The chemical problem at this site was how to cover a surface that is only partly greasy. The target, a MerR family transcriptional regulator from Lactobacillaceae, presented a tyrosine and leucines among hydroxyl groups and charged side chains. A binder had to bury the nonpolar parts without leaving the polar ones short of partners.

Target sequence: MKISEIAKLTGTPISTIRYYDDLGLLCSVQRNQQQQREFSEEDVVWLKKLKKLHASGLTLGTLAQYVCISDQDKSARIKRQELLLRQKNKILADMDQLRDALSVIDDEIDSPTFFEK

Starting minibinder, 73 residues: GAYDRMAKKLVLQALEKFGVSKEAVGFEEVDAGNFSKTLAKIFKLAVLTFDEREVDAFVLELLEQYDEFVENQ

Predicted complex (target, then binder):
């Protein structure tokens, strides 16, 4: 399929898809006889997954280091798992900070002496 | 035309933001056809000295501005 079609299917701007490819994030993209990028249904699924991983807080540069490495490389699979575990731990730490912040607000709702002078 | 001028304008903003030289990316040859590739080069250079999250967000914003410009022509 053409770049305009995958852009519609994924809700991703065309220049952003090209940028992802130029960073090495789109592992299977090929060029046709007219030197235009051609995409498959697998590329649609992959781009949607990539966008979810990026939305979780992983940067594109970090993702580019790990996502298109051969499945034959066992160290690559381990590095990807380590990347995901580190991001999971960052998310859990953020959840703890938000929980603590909520507790401060709940305490003030229950006992509003901070603003009473 | 207008697309090439917009591509150069946005690339220049990225160069100035991250202190990347015009020569490092071939700025004089920047056009609409190499816009995304030029930003990818800037990204790879900028992350050597700037926080990757800051570079990531800034470059993606420029790509979005370019695509909005194209859609409004």
């Amino acid at each position: 399929m053409k770049i305009s079609e995958i852009a519609k299917l994924t809700g991703t701007p065309i220049s952003t898809i090209r940028y992802y490819d130029d960073l090495g994030l789109l592992c299977s993209v090929q060029r046709n006889q007219q030197q235009q990028r051609e995409f498959s249904e697998e590329d649609v699924v992959w781009l949607k997954k990539l966008k979810k991983l990026h939305a979780s807080g992983l940067t594109l540069g970090t993702l580019a280091q790990y996502v298109c490495i051969s499945d034959q490389d066992k160290s690559a699979r381990i590095k990807r798992q380590e990347l995901l575990l580190r991001q999971k731990n960052k998310i859990l730490a953020d959840m703890d900070q938000l929980r603590d912040a909520l507790s401060v607000i709940d305490d003030e709702i229950d006992s509003p002496t901070f603003f009473e002078k | 035309g207008a697309y090439d001028r917009m591509a150069k304008k946005l690339v220049l903003q990225a160069l100035e933001k991250f202190g990347v030289s015009k020569e490092a990316v071939g700025f004089e040859e920047v056009d609409a056809g190499n816009f995304s590739k030029t930003l990818a080069k800037i990204f790879k250079l900028a992350v050597l000295t700037f926080d990757e999250r800051e570079v990531d967000a800034f470059v993606l914003e420029l790509l979005e501005q370019y695509d909005e410009f194209v859609e409004n022509q």

The binder used two helices. From helix 2, S36, K37, L39, A40 and F43 lay over the target's R18, Y19, D22 and L23. Along helix 3, E52 and D56 hydrogen-bonded near the target's H54 and T59, while V59, L60 and L63 met its Y19, and D67 reached its S15.

All structures and outcomes here came from computer prediction, and none was measured in an assay. Each candidate was made from, and compared with, the template, meaning the best design up to that point.

## Candidate 1: S36Q/L39K/D67T

S36Q/L39K/D67T rendered the binder far less potent in the prediction, and no reliable bound arrangement emerged. The binder's S36 and D67 had hydrogen-bonded to the target's D22 and S15, respectively, and L39 had rested on the target's Y19. Altered polar reach or a charge beside the ring could have been responsible, but the swaps could not be judged separately.

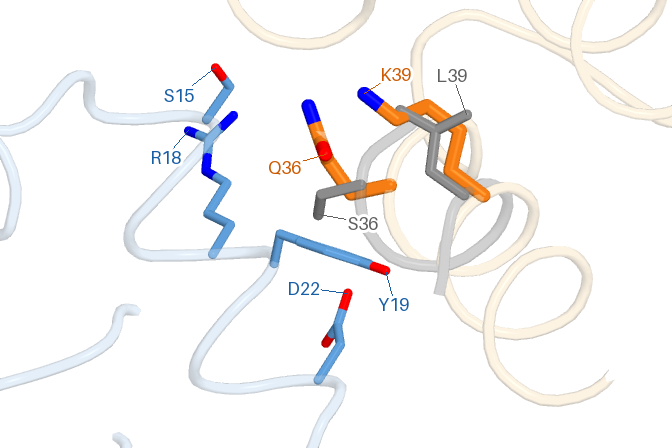
S36Q and L39K near the target's S15, R18, Y19 and D22, with old side chains gray, new ones orange and target residues blue. In every panel, a dashed line is a polar contact in that particular model; some don't hold up in repeat predictions, and the text doesn't count them.

## Candidate 2: F43L

F43L appeared beneficial to predicted binding. The helix 2 phenylalanine had leaned on the target's L23 and G61, whereas leucine only grazed these and Y19. Meanwhile, the binder's E52 lost its hydrogen bond to the target's G61 backbone and gained one to T62, and D56 gained one to the target's L60 backbone. The smaller side chain may have let helix 3 settle better. F43L entered the template.

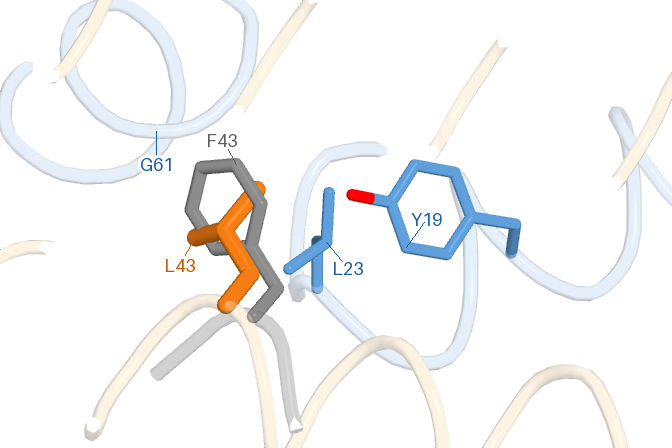
F43L beside the target's Y19, L23 and G61.

## Candidate 3: L63K

Per the model, binding after L63K moved sharply downward. Leucine on helix 3 had covered the target's S15 and Y19, and with lysine the binder could not be placed with confidence. A likely reason was the cost of taking a charged amine out of water at a packed position.

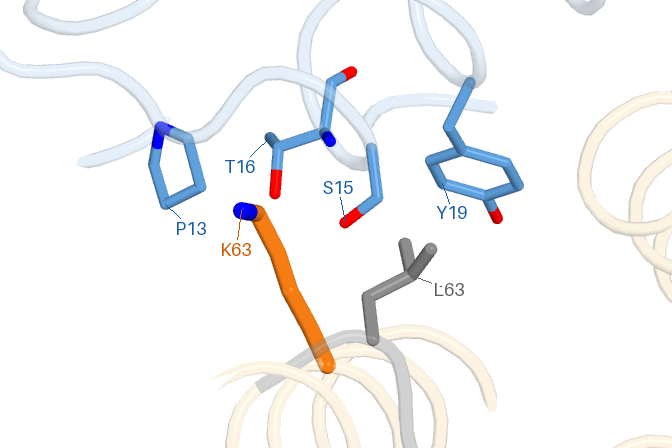
L63K, laid onto the earlier design's pose, near the target's P13, S15, T16 and Y19.

## Candidate 4: L63I

When L63I was introduced into the template, predicted binding declined. Isoleucine kept the contacts with the target's S15 and Y19 and added T16, while the binder's D56 gained packing on the target's H54. These additions did not explain the decline. Isoleucine branches closer to the backbone than leucine, which may have fitted the space or the helix less well.

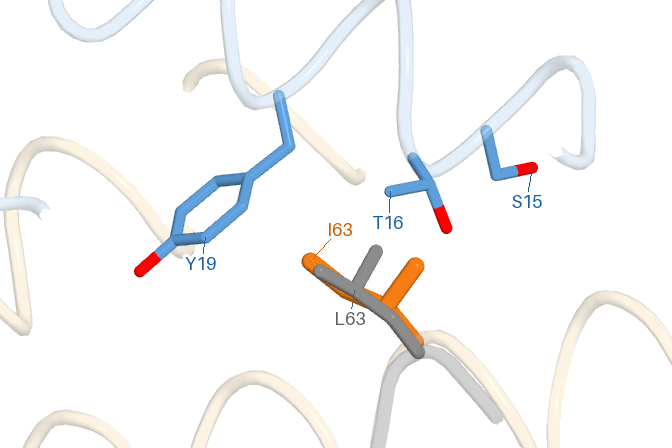
L63I against the target's S15, T16 and Y19.

## Candidate 5: L39E

Owing to L39E, the modelled complex weakened. Glutamate on helix 2 still lay against the target's Y19, as leucine had, so the difference was probably chemical. A carboxylate is costly to shield from water, and this one gained no hydrogen bond or salt bridge to the target in return.

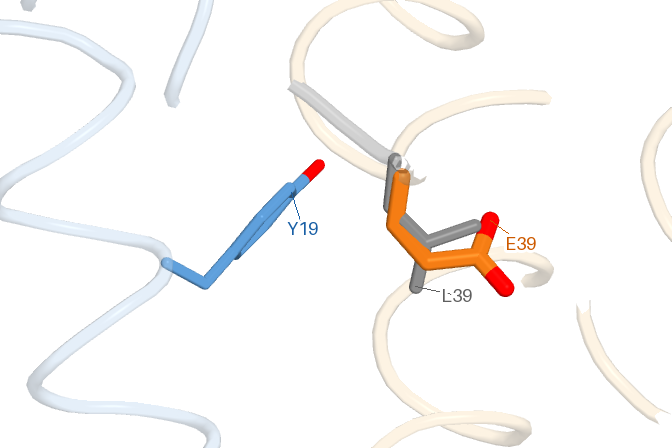
L39E next to the target's Y19.

## Candidate 6: V59L

V59L came next, and predicted affinity improved. Valine on helix 3 had packed against the target's Y19, which leucine merely brushed, but the binder's L43 now sat more firmly on the target's L23. The benefit may have been indirect, since leucine favors helices more than valine and could have adjusted the binder's own packing. V59L joined F43L in the template.

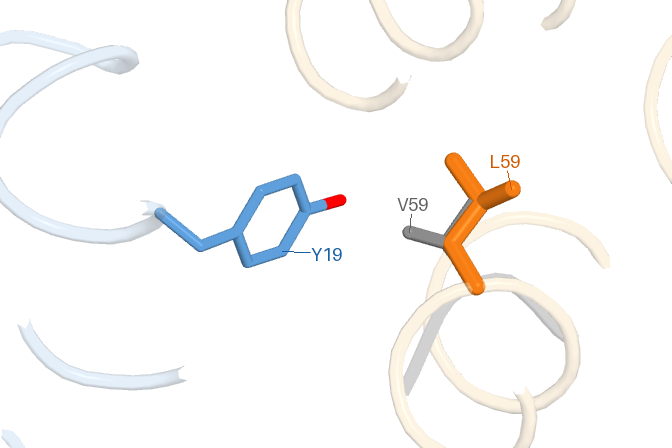
V59L near the target's Y19.

## Candidate 7: E52Y

E52Y left the binder much less potent by prediction, with no dependable binding geometry. The helix 3 glutamate had hydrogen-bonded to the target's T59 and T62, including the T62 backbone. A bulky, rigid ring may have been hard to accommodate at this polar spot.

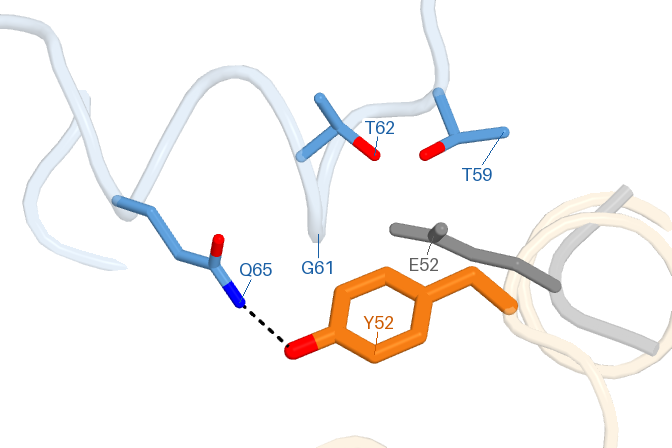
E52Y by the target's T59, G61, T62 and Q65.

## Candidate 8: K37G

K37G appeared inconsequential for predicted binding. Glycine gave up the lysine's packing against the target's D22 but preserved the backbone hydrogen bond to it, suggesting that the side chain at this helix 2 position contributed little. The template kept K37.

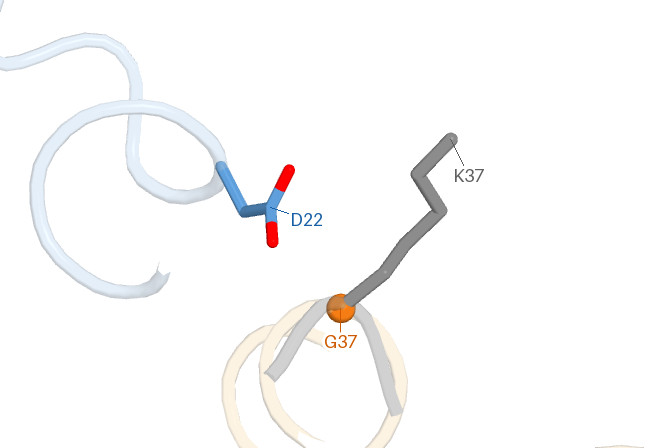
K37G beside the target's D22.

## Candidate 9: L60M

Modelled binding after L60M moved neither up nor down. The binder's L60, on helix 3, had touched the target's Y19 and the target's own L60. Methionine kept Y19 and traded the leucine contact for H54, apparently an even exchange for a flexible nonpolar chain. The swap was not retained.

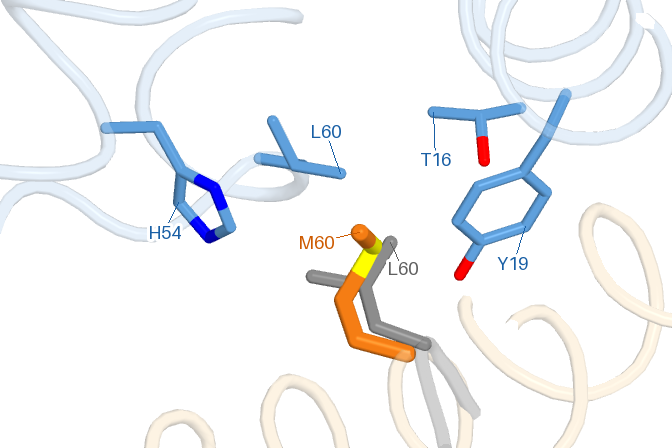
The binder's L60M among the target's T16, Y19, H54 and L60.

## Candidate 10: L43M/L63R/D67N

With L43M/L63R/D67N in the template, predicted binding fell steeply, and no credible complex was found. The original residues had met the target at L23, at S15 and Y19, and at P13 and S15, respectively. Arginine echoed the positive charge of L63K and was a reasonable suspect, though the other swaps might also have contributed.

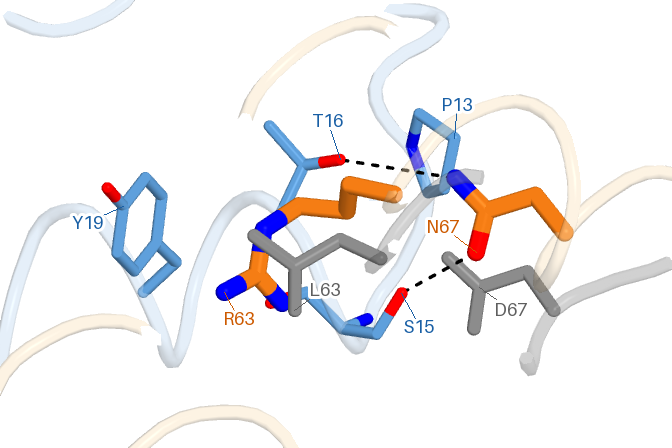
L63R and D67N near the target's P13, S15, T16 and Y19.

## Candidate 11: L63M

L63M weakened the computed complex. Methionine packed on the target's S15 and Y19 just as leucine had, and the binder's D67 even gained a hydrogen bond to the target's T16, so the contacts offered no explanation. Together with L63I, this suggested that the position needed leucine's particular shape as well as its nonpolar character.

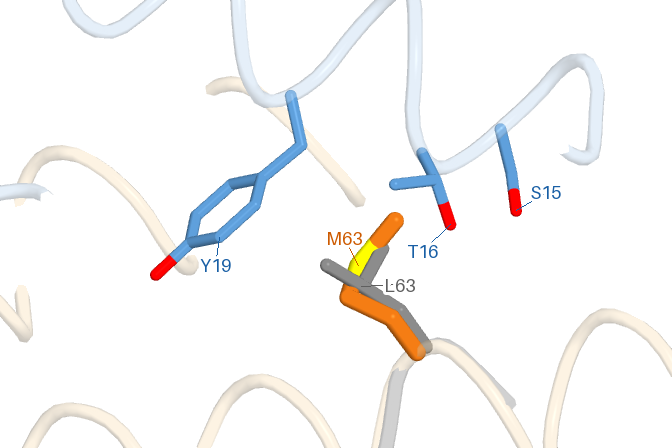
L63M against the target's S15, T16 and Y19.

## Candidate 12: E52R

Next was E52R, and predicted affinity was maintained. Arginine lost the glutamate's hydrogen bonds and only skimmed the target's T59, T62 and Q65, while the binder's D67 slipped off the target's P13. Neither those bonds nor the negative charge therefore seemed essential. Perhaps arginine could bend toward water where tyrosine could not. E52 stayed in the template.

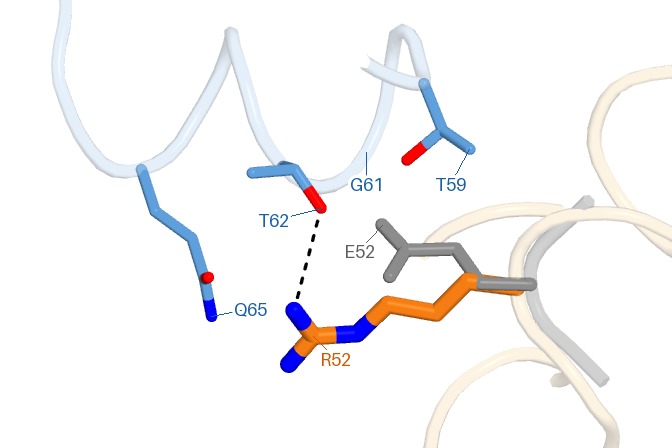
E52R by the target's T59, G61, T62 and Q65.

## Candidate 13: K44I/E52D/R53Y

K44I/E52D/R53Y rendered the binder neither more nor less potent in the model. On helix 2, I44 lost the lysine's faint contact with the target's D22. On helix 3, D52 still hydrogen-bonded to the target's T59 and T62, but no longer to the T62 backbone. Y53 packed on T59, which arginine had only grazed, and hydrogen-bonded to the target's K90. Gains and losses may have cancelled, and none of the swaps was kept.

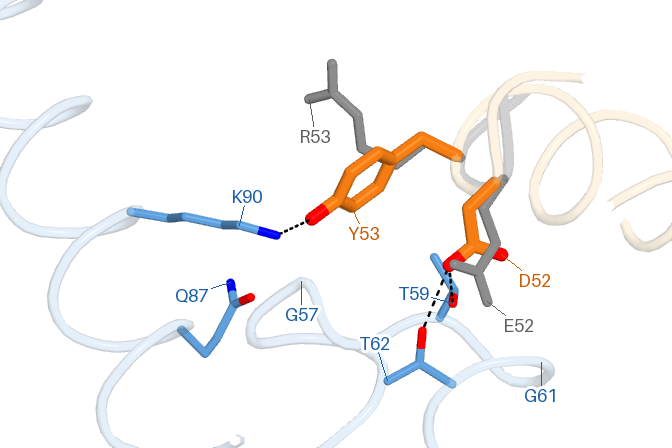
E52D and R53Y near the target's G57, T59, T62 and K90.

## Candidate 14: A40Y

A40Y appeared detrimental to predicted binding. Alanine on helix 2 had nestled against the target's Y19, D22 and L23, and tyrosine retained only D22 and L23. The binder's K37 gained a salt bridge with D22 but also approached the like-charged R31 and R37 of the target. The large ring probably displaced the helix from a close fit.

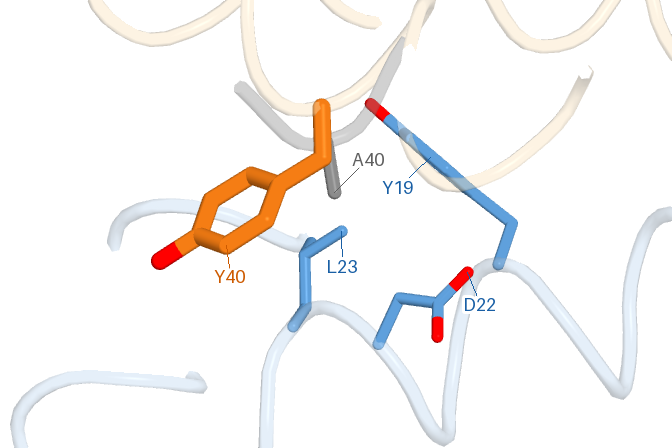
A40Y against the target's Y19, D22 and L23.

## Candidate 15: K37Y/L59I/Y66D

According to the model, binding after K37Y/L59I/Y66D moved downward. The binder's Y37 kept the lysine's packing and backbone bond with the target's D22. On helix 3, I59 pressed closer to the target's Y19 than leucine had, and D66, like the tyrosine before it, scarcely reached the target's S15. These contacts did not account for the loss. Isoleucine restored valine-like branching at position 59, but no swap could be singled out.

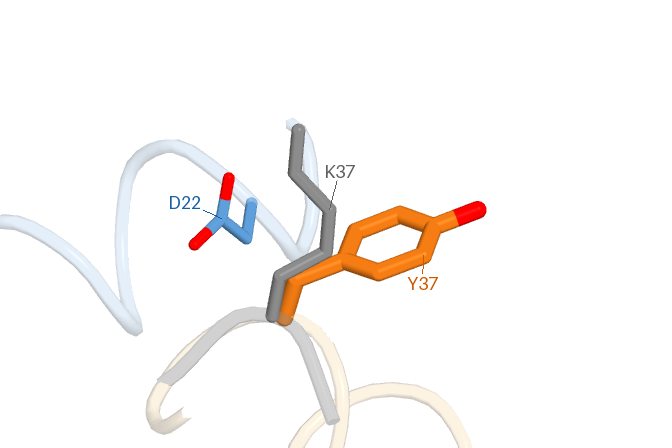
K37Y beside the target's D22.

## Candidate 16: S36T/R53K/E61S

When S36T/R53K/E61S was introduced, predicted binding improved. Threonine on helix 2 kept the serine's hydrogen bond to the target's D22 and its packing on R18 and Y19, and also reached S15. The backbones of the binder's loop residues A32 and G33 gained hydrogen bonds to the target's R18. On helix 3, K53 lightly touched the target's G57 and T59, and position 61 still made no lasting contact. Threonine's extra methyl group may have tightened the fit, but the gain belonged to the set, which was carried forward whole.

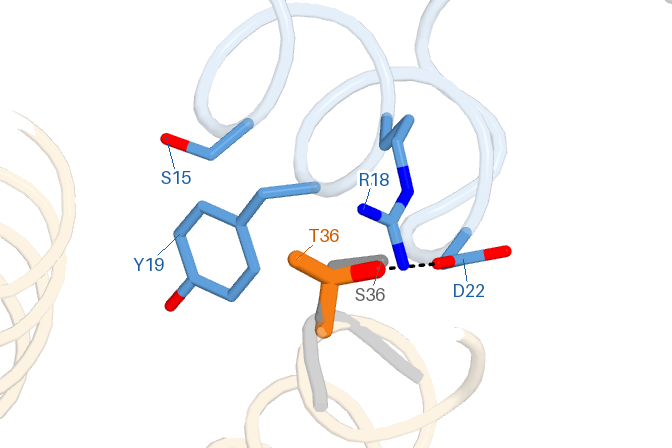
S36T among the target's S15, R18, Y19 and D22.

## What this target wanted

The best design overall was candidate 16, carrying S36T/F43L/R53K/V59L/E61S. It was predicted to bind far better than the start, with a confidently modelled interface.

Final sequence: GAYDRMAKKLVLQALEKFGVSKEAVGFEEVDAGNFTKTLAKILKLAVLTFDEKEVDAFLLSLLEQYDEFVENQ

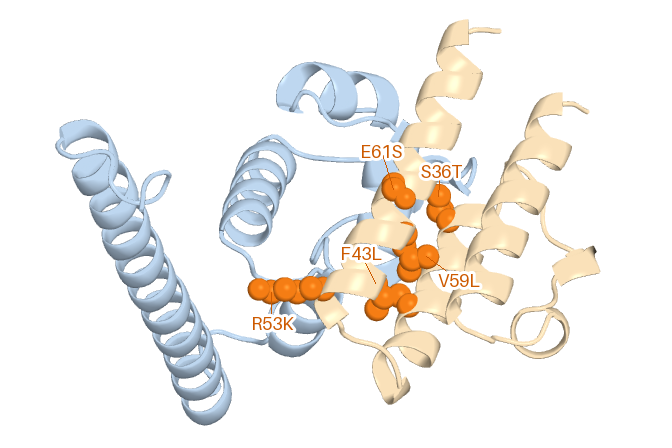
The final complex, with the target pale blue, the binder pale orange and the side chains changed from the start as orange spheres.

The predictions favored nonpolar cover for the target's Y19, supplied by the binder's L39, L60 and L63. Leucine beat every alternative at 63, while 60 also accepted methionine. Near the target's L23, they favored modest size, with alanine over tyrosine at binder position 40 and leucine over phenylalanine at 43. Leucine also beat valine at 59, despite making less direct contact.

Polar groups anchored the surroundings. The binder's T36 and the backbone at 37 held the target's D22, and the backbone at 32 and 33 held its R18. The binder's E52, D56 and D67 hydrogen-bonded to the target's T62, H54 and S15, respectively, although D56 was never varied and neither 36 nor 67 was changed alone. Position 52 tolerated flexible polar side chains of either charge.

The predictions argued against charge beside the target's Y19, at binder positions 39 and 63, and against bulky rings at 40 and 52. They favored side chains of suitable size and shape over those that simply added contacts.